# Mutating a minibinder against a putative ABC transporter ATP-binding protein

The target was a putative ATP-binding protein of an ABC transport system, a family that uses ATP to move substances across membranes. The site lay across several helices, strands and loops, where leucines and phenylalanines formed a nonpolar surface interspersed with charged residues.

Target sequence, possibly one domain of the protein: MPFIPRRRKDGQDEHPADEPREQAAADEAAAVPPVEAAGQTTDTELDLPDDEPQAAAATTGDSWGFDDPAGEVEVAQEAEAEVQPGTVSVVREESPVDPDDEYAWHTGVRHPTGMPDAVEFVETHKAFGRNRILRGLNMGLPEGMISMILGPSGTGKSVCIKHMVGLLYPDDGDILVHGESVPSMPLDTLLAMRRKFGVLFQDGALFGSMNILDNVAFPLRQHTDKSEDEVLSIVNRRMDEVGLADAWDKFPNELSGGMRKRAGFARALVLDPSIVLFDEPDSGLDPVRTALLGELIMEIHAEMMEEGKQKRLEHLPAFTLITHDIMTARRVAQYINVLWKGRIVEAGPAEQLFNSDNAFVNQFLAGASRGPLGMN

Starting 65-residue minibinder: MFSDEEREIIENLRRVLERMRSRGSSDEGISPFLAWVLTDLPGFFPNDDDDDDDITIIIDILIRP

The binder initially engaged the site with its first two helices. All structures and outcomes described here were computational predictions, not experimental measurements. Each mutant was built from and compared with the parent, meaning the best design up to that point.

Mutant 1. Changing glutamate 8 to lysine, arginine 15 to lysine and serine 25 to threonine made the binder rank far lower. In the parent, Glu8 on helix 1 formed a salt bridge with the target's Lys126 and lay against its Leu168, while the other two positions had no lasting contact. The mutant could not be placed reliably. Putting a positive charge beside Lys126 was a plausible cause, although it was not tested separately.

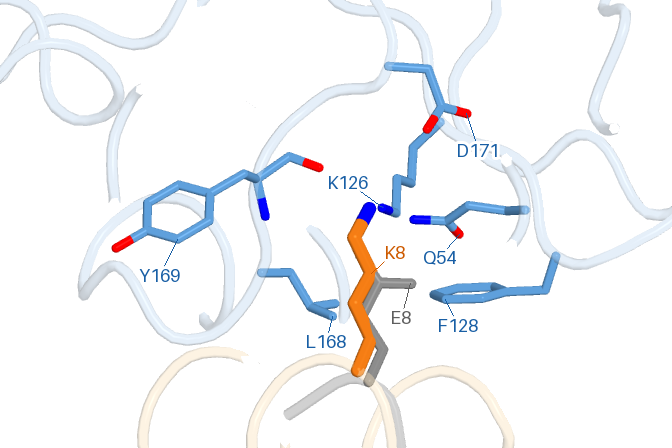
Glutamate 8 to lysine on the parent's pose near target Lys126 and Leu168, with the old side chain gray, the new one orange and target residues blue. Throughout, dashed lines are the polar contacts of just the one model drawn; only those that persist from model to model count as bonds in the text.

Mutant 2. Serine 26 to phenylalanine with arginine 64 to methionine was strongly disfavored by the calculation. Both positions lay in binder loops without persistent target contacts, yet no dependable binding pose emerged. The contacts did not explain this result.

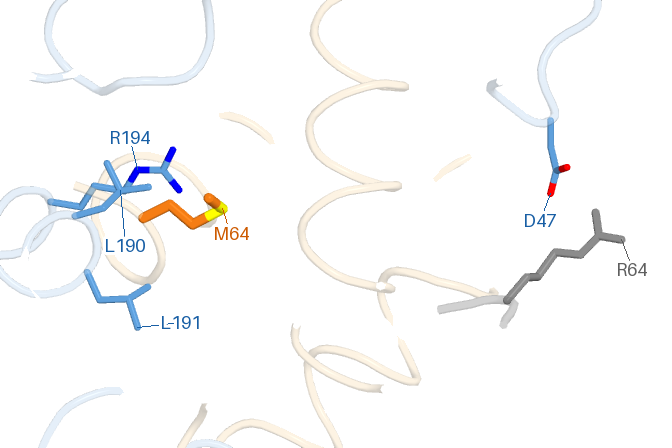
Arginine 64 to methionine on the parent's pose, with target Leu190, Leu191 and Arg194.

Mutant 3. With asparagine 12 changed to leucine, the binder was predicted to bind much more weakly. Asn12 on helix 1 had hydrogen-bonded to the backbone of the target's Leu167 and rested against its Tyr169. Leucine is similar in size, but its side chain cannot make that bond, and the pose became uncertain. This single mutation suggested that a polar anchor mattered even among nonpolar neighbors.

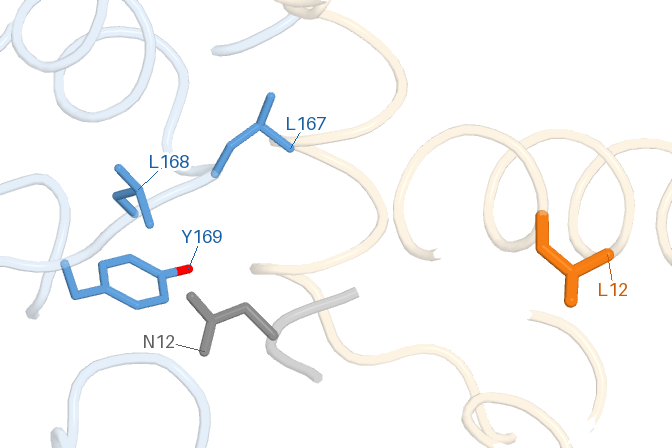
Asparagine 12 to leucine on the parent's pose, with target Leu167, Leu168 and Tyr169.

Mutant 4. The pairing of isoleucine 9 to phenylalanine and asparagine 47 to lysine underperformed badly in silico. Ile9 on helix 1 had nestled against the target's Lys162, Leu167 and Leu168, whereas the loop residue Asn47 only grazed its Asp203. No trustworthy pose was found. An aromatic ring may have been too bulky for the isoleucine's place, but either mutation could have contributed.

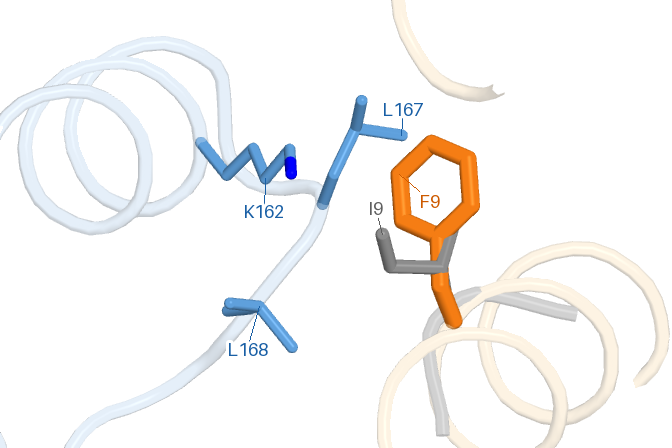
Isoleucine 9 to phenylalanine on the parent's pose, with target Lys162, Leu167 and Leu168.

Mutant 5. Glutamate 8 to aspartate, on its own, ranked lower than the parent, and its pose was unreliable. Aspartate keeps the negative charge but is one carbon shorter, so it may have struggled to reach the target's Lys126 while covering Leu168. It also supports helices less well. Charge alone appeared insufficient here.

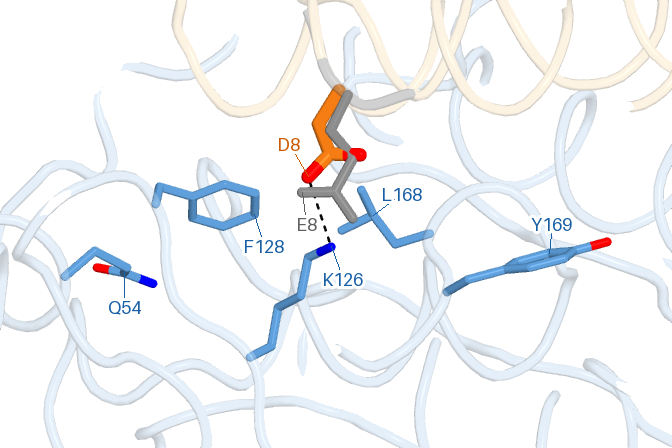
Glutamate 8 to aspartate, with target Lys126, Phe128 and Leu168.

Mutant 6. Glutamate 8 to leucine, arginine 15 to lysine and arginine 19 to leucine together gave much weaker predicted binding. Leucine at position 8 could not preserve the salt bridge to the target's Lys126, and the mutant also replaced Arg19, which had leaned on the target's Leu187. With no reliable pose, the causes could not be separated, but the result again fitted a need for glutamate at position 8.

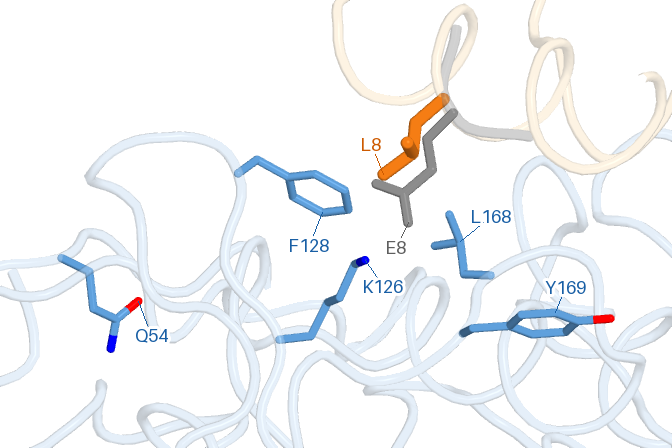
Glutamate 8 to leucine, with target Lys126, Leu168 and Tyr169.

Mutant 7. Glutamate 18 to glutamine with proline 32 to aspartate outperformed the parent in silico. Position 18 had no sustained target contact before or after. On helix 2, Pro32 had only brushed the target's His223, whereas Asp32 packed against it and formed a hydrogen bond, and the binder shifted. A carboxylate is a natural partner for histidine, making this bond a likely contributor, though neither mutation was tested alone. Both were carried forward in the new parent.

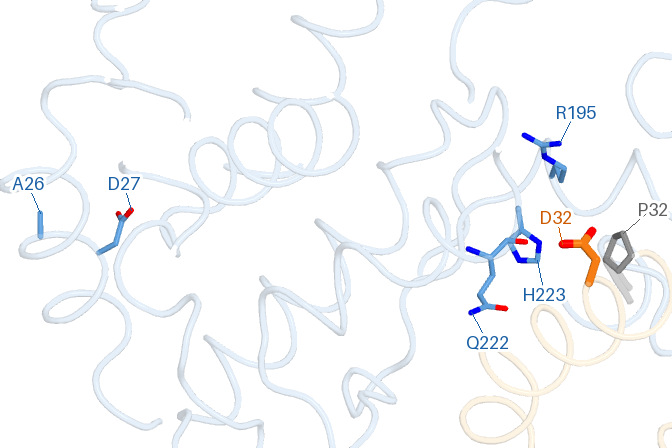
Proline 32 to aspartate, with target Gln222 and His223.

Mutant 8. The calculation heavily disfavored the combination of aspartate 4 to tyrosine, glutamate 5 to lysine and glutamate 8 to glutamine. On helix 1, Asp4 had skimmed the target's Phe128, Glu5 had lain against Phe128 and paired with Lys162, and Glu8 had paired with Lys126. The mutant had no credible pose. Removing the acidic partners of both target lysines, and adding a positive charge, probably spoiled the electrostatic match.

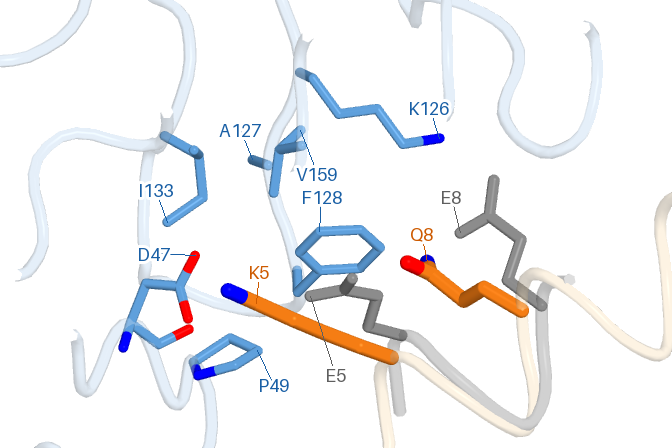
Glutamate 5 to lysine and glutamate 8 to glutamine on the parent's pose, with target Lys126, Phe128 and Val159.

Mutant 9. Alanine 35 to tyrosine was predicted to bind more weakly. Ala35 on helix 2 had fitted against the target's Phe218 and Gln222. Tyrosine kept Gln222 but touched the target's Pro5 in place of Phe218. As the binder moved, its Thr39 lost the target's Arg267 and its Asp40 lost Phe201. The large ring seemed to displace a helix that alanine had allowed to sit close.

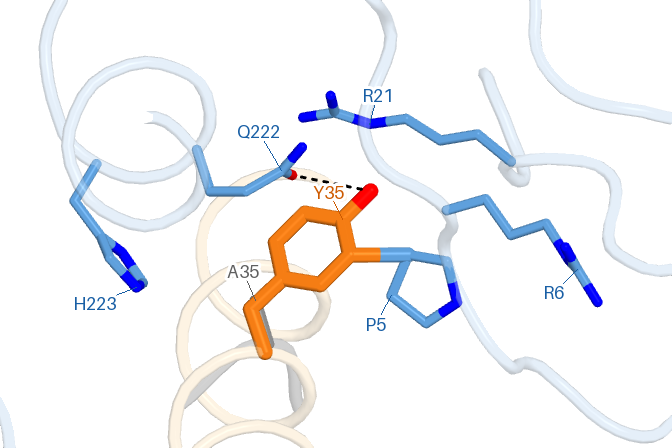
Alanine 35 to tyrosine, with the parent laid onto the new pose and target Pro5, Gln222 and His223 drawn.

Mutant 10. A mutant carrying aspartate 4 to leucine, tryptophan 36 to phenylalanine and glycine 43 to arginine ranked lower. Leu4 made fuller contact with the target's Phe128, and Phe36 retained the tryptophan's contact with its Arg194. Where Gly43 had hardly reached the target, Arg43 lay against Phe201 and Ala205 and formed a salt bridge with Asp203. The pose moved, and the binder's Thr39 left the target's Arg267. These changes did not clearly explain the decline, but they showed that added contacts were no guarantee of a gain.

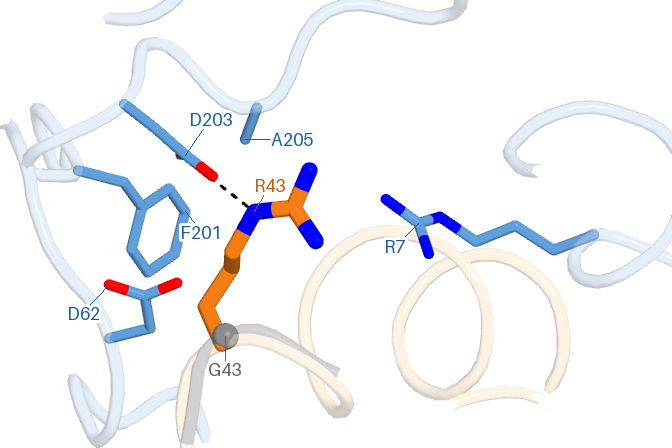
Glycine 43 to arginine, with the parent laid onto the new pose and target Phe201, Asp203 and Ala205 drawn.

Mutant 11. Glutamate 5 to glutamine plus isoleucine 9 to phenylalanine underperformed by a wide margin in silico. Glutamine lacks the charge that had paired Glu5 with the target's Lys162, and phenylalanine again put a ring where Ile9 had met Lys162, Leu167 and Leu168. The model offered no secure pose. Either change to this part of helix 1 might have been responsible.

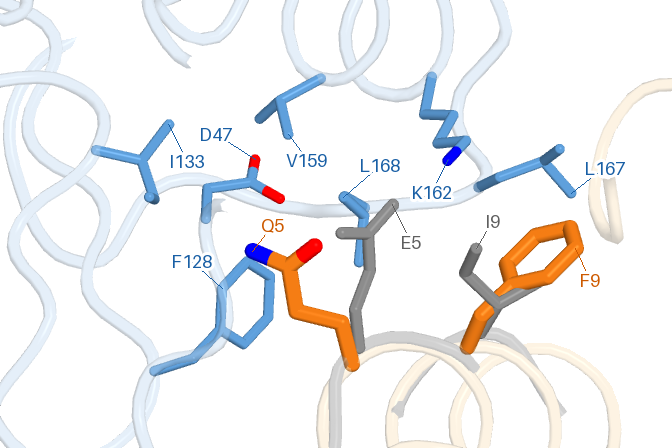
Glutamate 5 to glutamine and isoleucine 9 to phenylalanine on the parent's pose, with target Phe128, Lys162, Leu167 and Leu168.

Mutant 12. With leucine 13 to lysine, aspartate 40 to glutamate and phenylalanine 44 to tyrosine, the binder ranked far lower. Leu13 had touched the target's Leu167, and Asp40 its Phe201. Phe44 on helix 2 had been surrounded by the target's Ile161, Lys162, Val165, Leu167 and Phe201. The mutant could not be positioned with confidence. Bringing a new charge and a hydroxyl into this largely nonpolar region was probably costly, though the individual effects were unresolved.

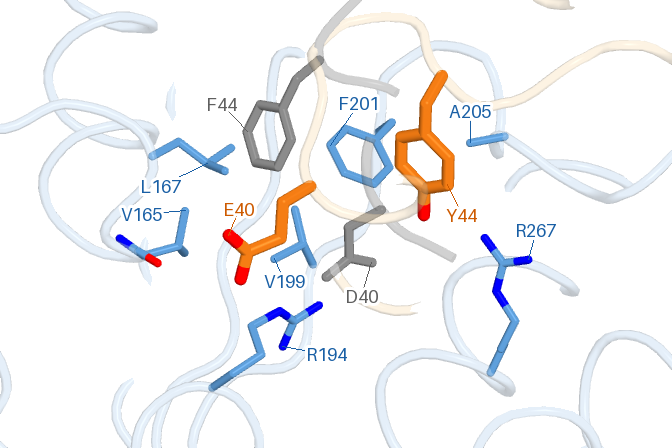
Phenylalanine 44 to tyrosine and aspartate 40 to glutamate on the parent's pose, with target Val165, Leu167 and Phe201.

Mutant 13. Aspartate 40 to methionine was predicted to bind more tightly. Asp40 on helix 2 had held a charge against the target's Phe201, whereas Met40 contacted both Phe201 and Val199. A flexible, nonpolar side chain presumably suited that surface better. In the adjusted pose, the binder's Thr39 exchanged the target's Arg267 for Phe218, and its Phe44 lost Val165. The Arg267 contact, also lost in mutants 9 and 10, thus appeared dispensable. This mutant became the parent.

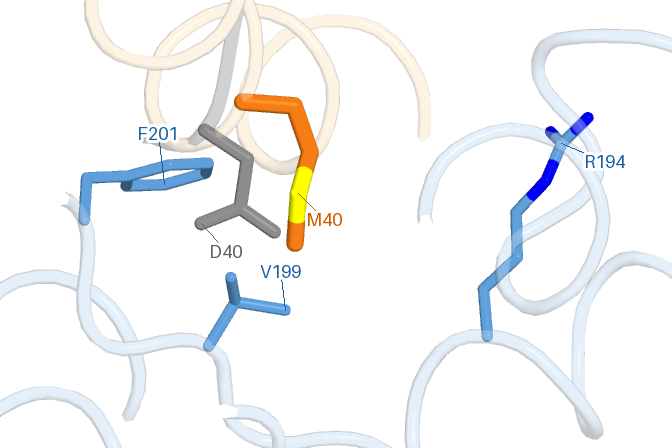
Aspartate 40 to methionine, with target Arg194, Val199 and Phe201.

Mutant 14. Isoleucine 9 to tyrosine, phenylalanine 33 to glutamine and glycine 43 to phenylalanine were together strongly disfavored by the calculation. Tyr9 kept the isoleucine's partners, and Gln33 stayed on the target's Leu191 while adding a hydrogen bond to its Arg194. Phe43 reached the target's Ile161, Lys162, Leu167 and Phe201. The binder repositioned, bringing its Pro42 against the target's Phe201 and Ala205, but its Met40 lost Phe201 and its Phe44 lost Ile161 and Lys162. The new ring at position 43 may have competed with Phe44 for the same space.

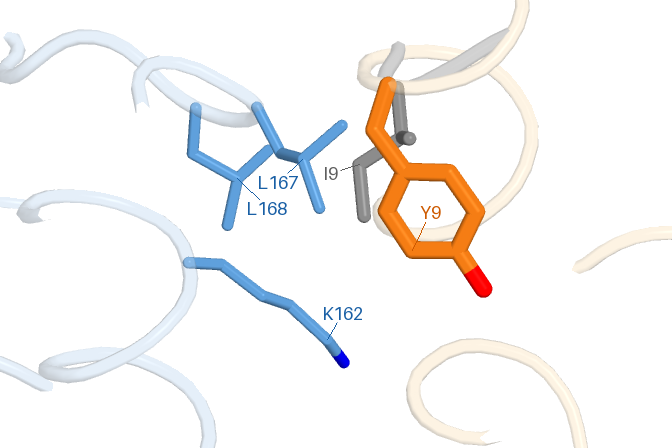
Isoleucine 9 to tyrosine, with the parent laid onto the new pose and target Lys162, Leu167 and Leu168 drawn.

Mutant 15. Arginine 23 to glutamate left the ranking essentially unchanged. Arg23 on helix 1 had rested on the target's Leu187 and formed a salt bridge with its Asp188. Glu23 kept only the leucine contact, and a shift in pose brought the binder's Glu8 near the like-charged target Asp171. Since even a charge reversal was tolerated, this salt bridge seemed to contribute little. The parent was retained.

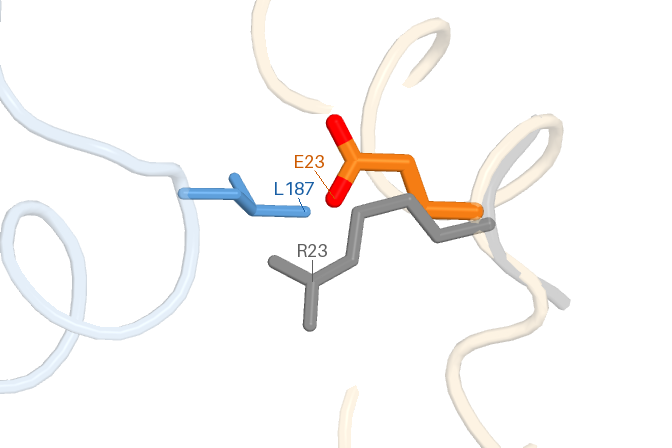
Arginine 23 to glutamate, with the parent laid onto the new pose and target Leu187 drawn.

Mutant 16. Proline 42 to arginine, aspartate 54 to leucine and isoleucine 57 to glutamate produced a binder that ranked higher. Pro42 on helix 2 had made only glancing contact with the target's Ala205. Arg42 lay along Ala205 and Phe207 and hydrogen-bonded to the backbone of Leu206, a role suited to its long stem and polar tip. Positions 54 and 57 on helix 3 had no stable target contact in either design. As the pose shifted, the binder's Met40 traded the target's Val199 for Leu167, its Thr39 lost Phe218, and its Glu8 approached the like-charged Asp171. Arg42 offered the most visible explanation, but its effect was not isolated. All three mutations were kept.

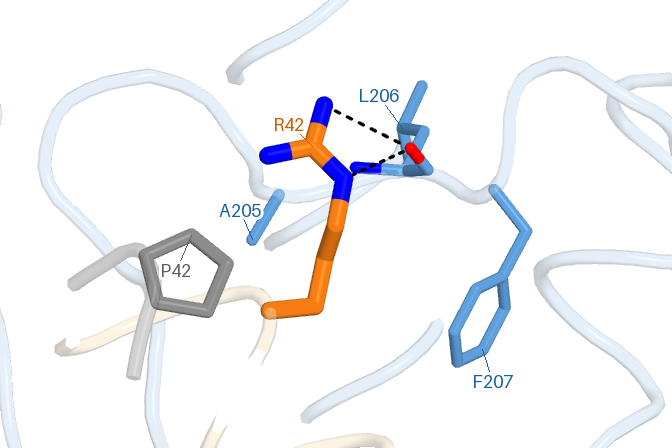
Proline 42 to arginine, with target Ala205, Leu206 and Phe207.

Mutant 16 was the best design overall, ranking far higher than the start, with a confidently predicted interface. It carried Gln18, Asp32, Met40, Arg42, Leu54 and Glu57.

Final sequence: MFSDEEREIIENLRRVLQRMRSRGSSDEGISDFLAWVLTMLRGFFPNDDDDDDLITEIIDILIRP

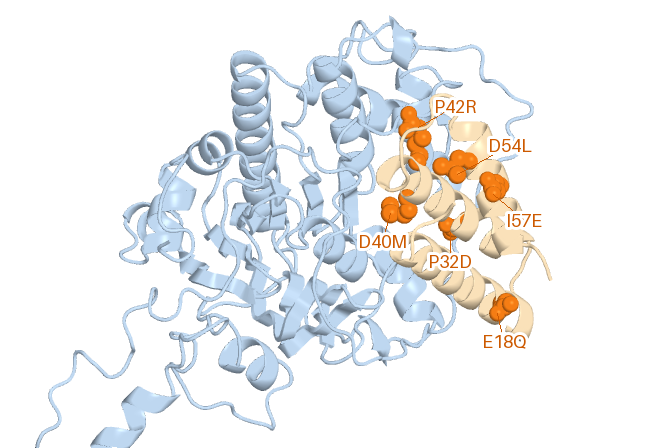
The whole final complex, with the target pale blue, the binder pale orange and side chains that differ from the start shown as orange spheres.

On helix 1, the predictions favored keeping glutamates at positions 5 and 8 opposite the target's Lys162 and Lys126, asparagine at 12 to bond with the backbone of its Leu167, and aliphatic residues at 9 and 13 against that leucine. The evidence was most direct for Glu8 and Asn12, which were each mutated alone. The binder's Arg23 salt bridge appeared optional.

On helix 2, they favored a small residue at 35 beside the target's Phe218 and Gln222, and nonpolar methionine at 40 against its Phe201, next to the binder's Phe44. The binder's Phe33 and Trp36 continued to cover the target's Leu191 and Arg194. Aspartate at 32 facing the target's His223, and arginine at 42 along its Ala205 to Phe207 loop, were favored as parts of combined mutants.

The calculation disfavored shortening Glu8, removing the polar group at 12 and placing a large ring at 35. Less certainly, since other mutations accompanied them, it argued against losing the charge at 5 or 8, aromatic rings at 9, bulky residues at 43 and more polar side chains at 13 or 44.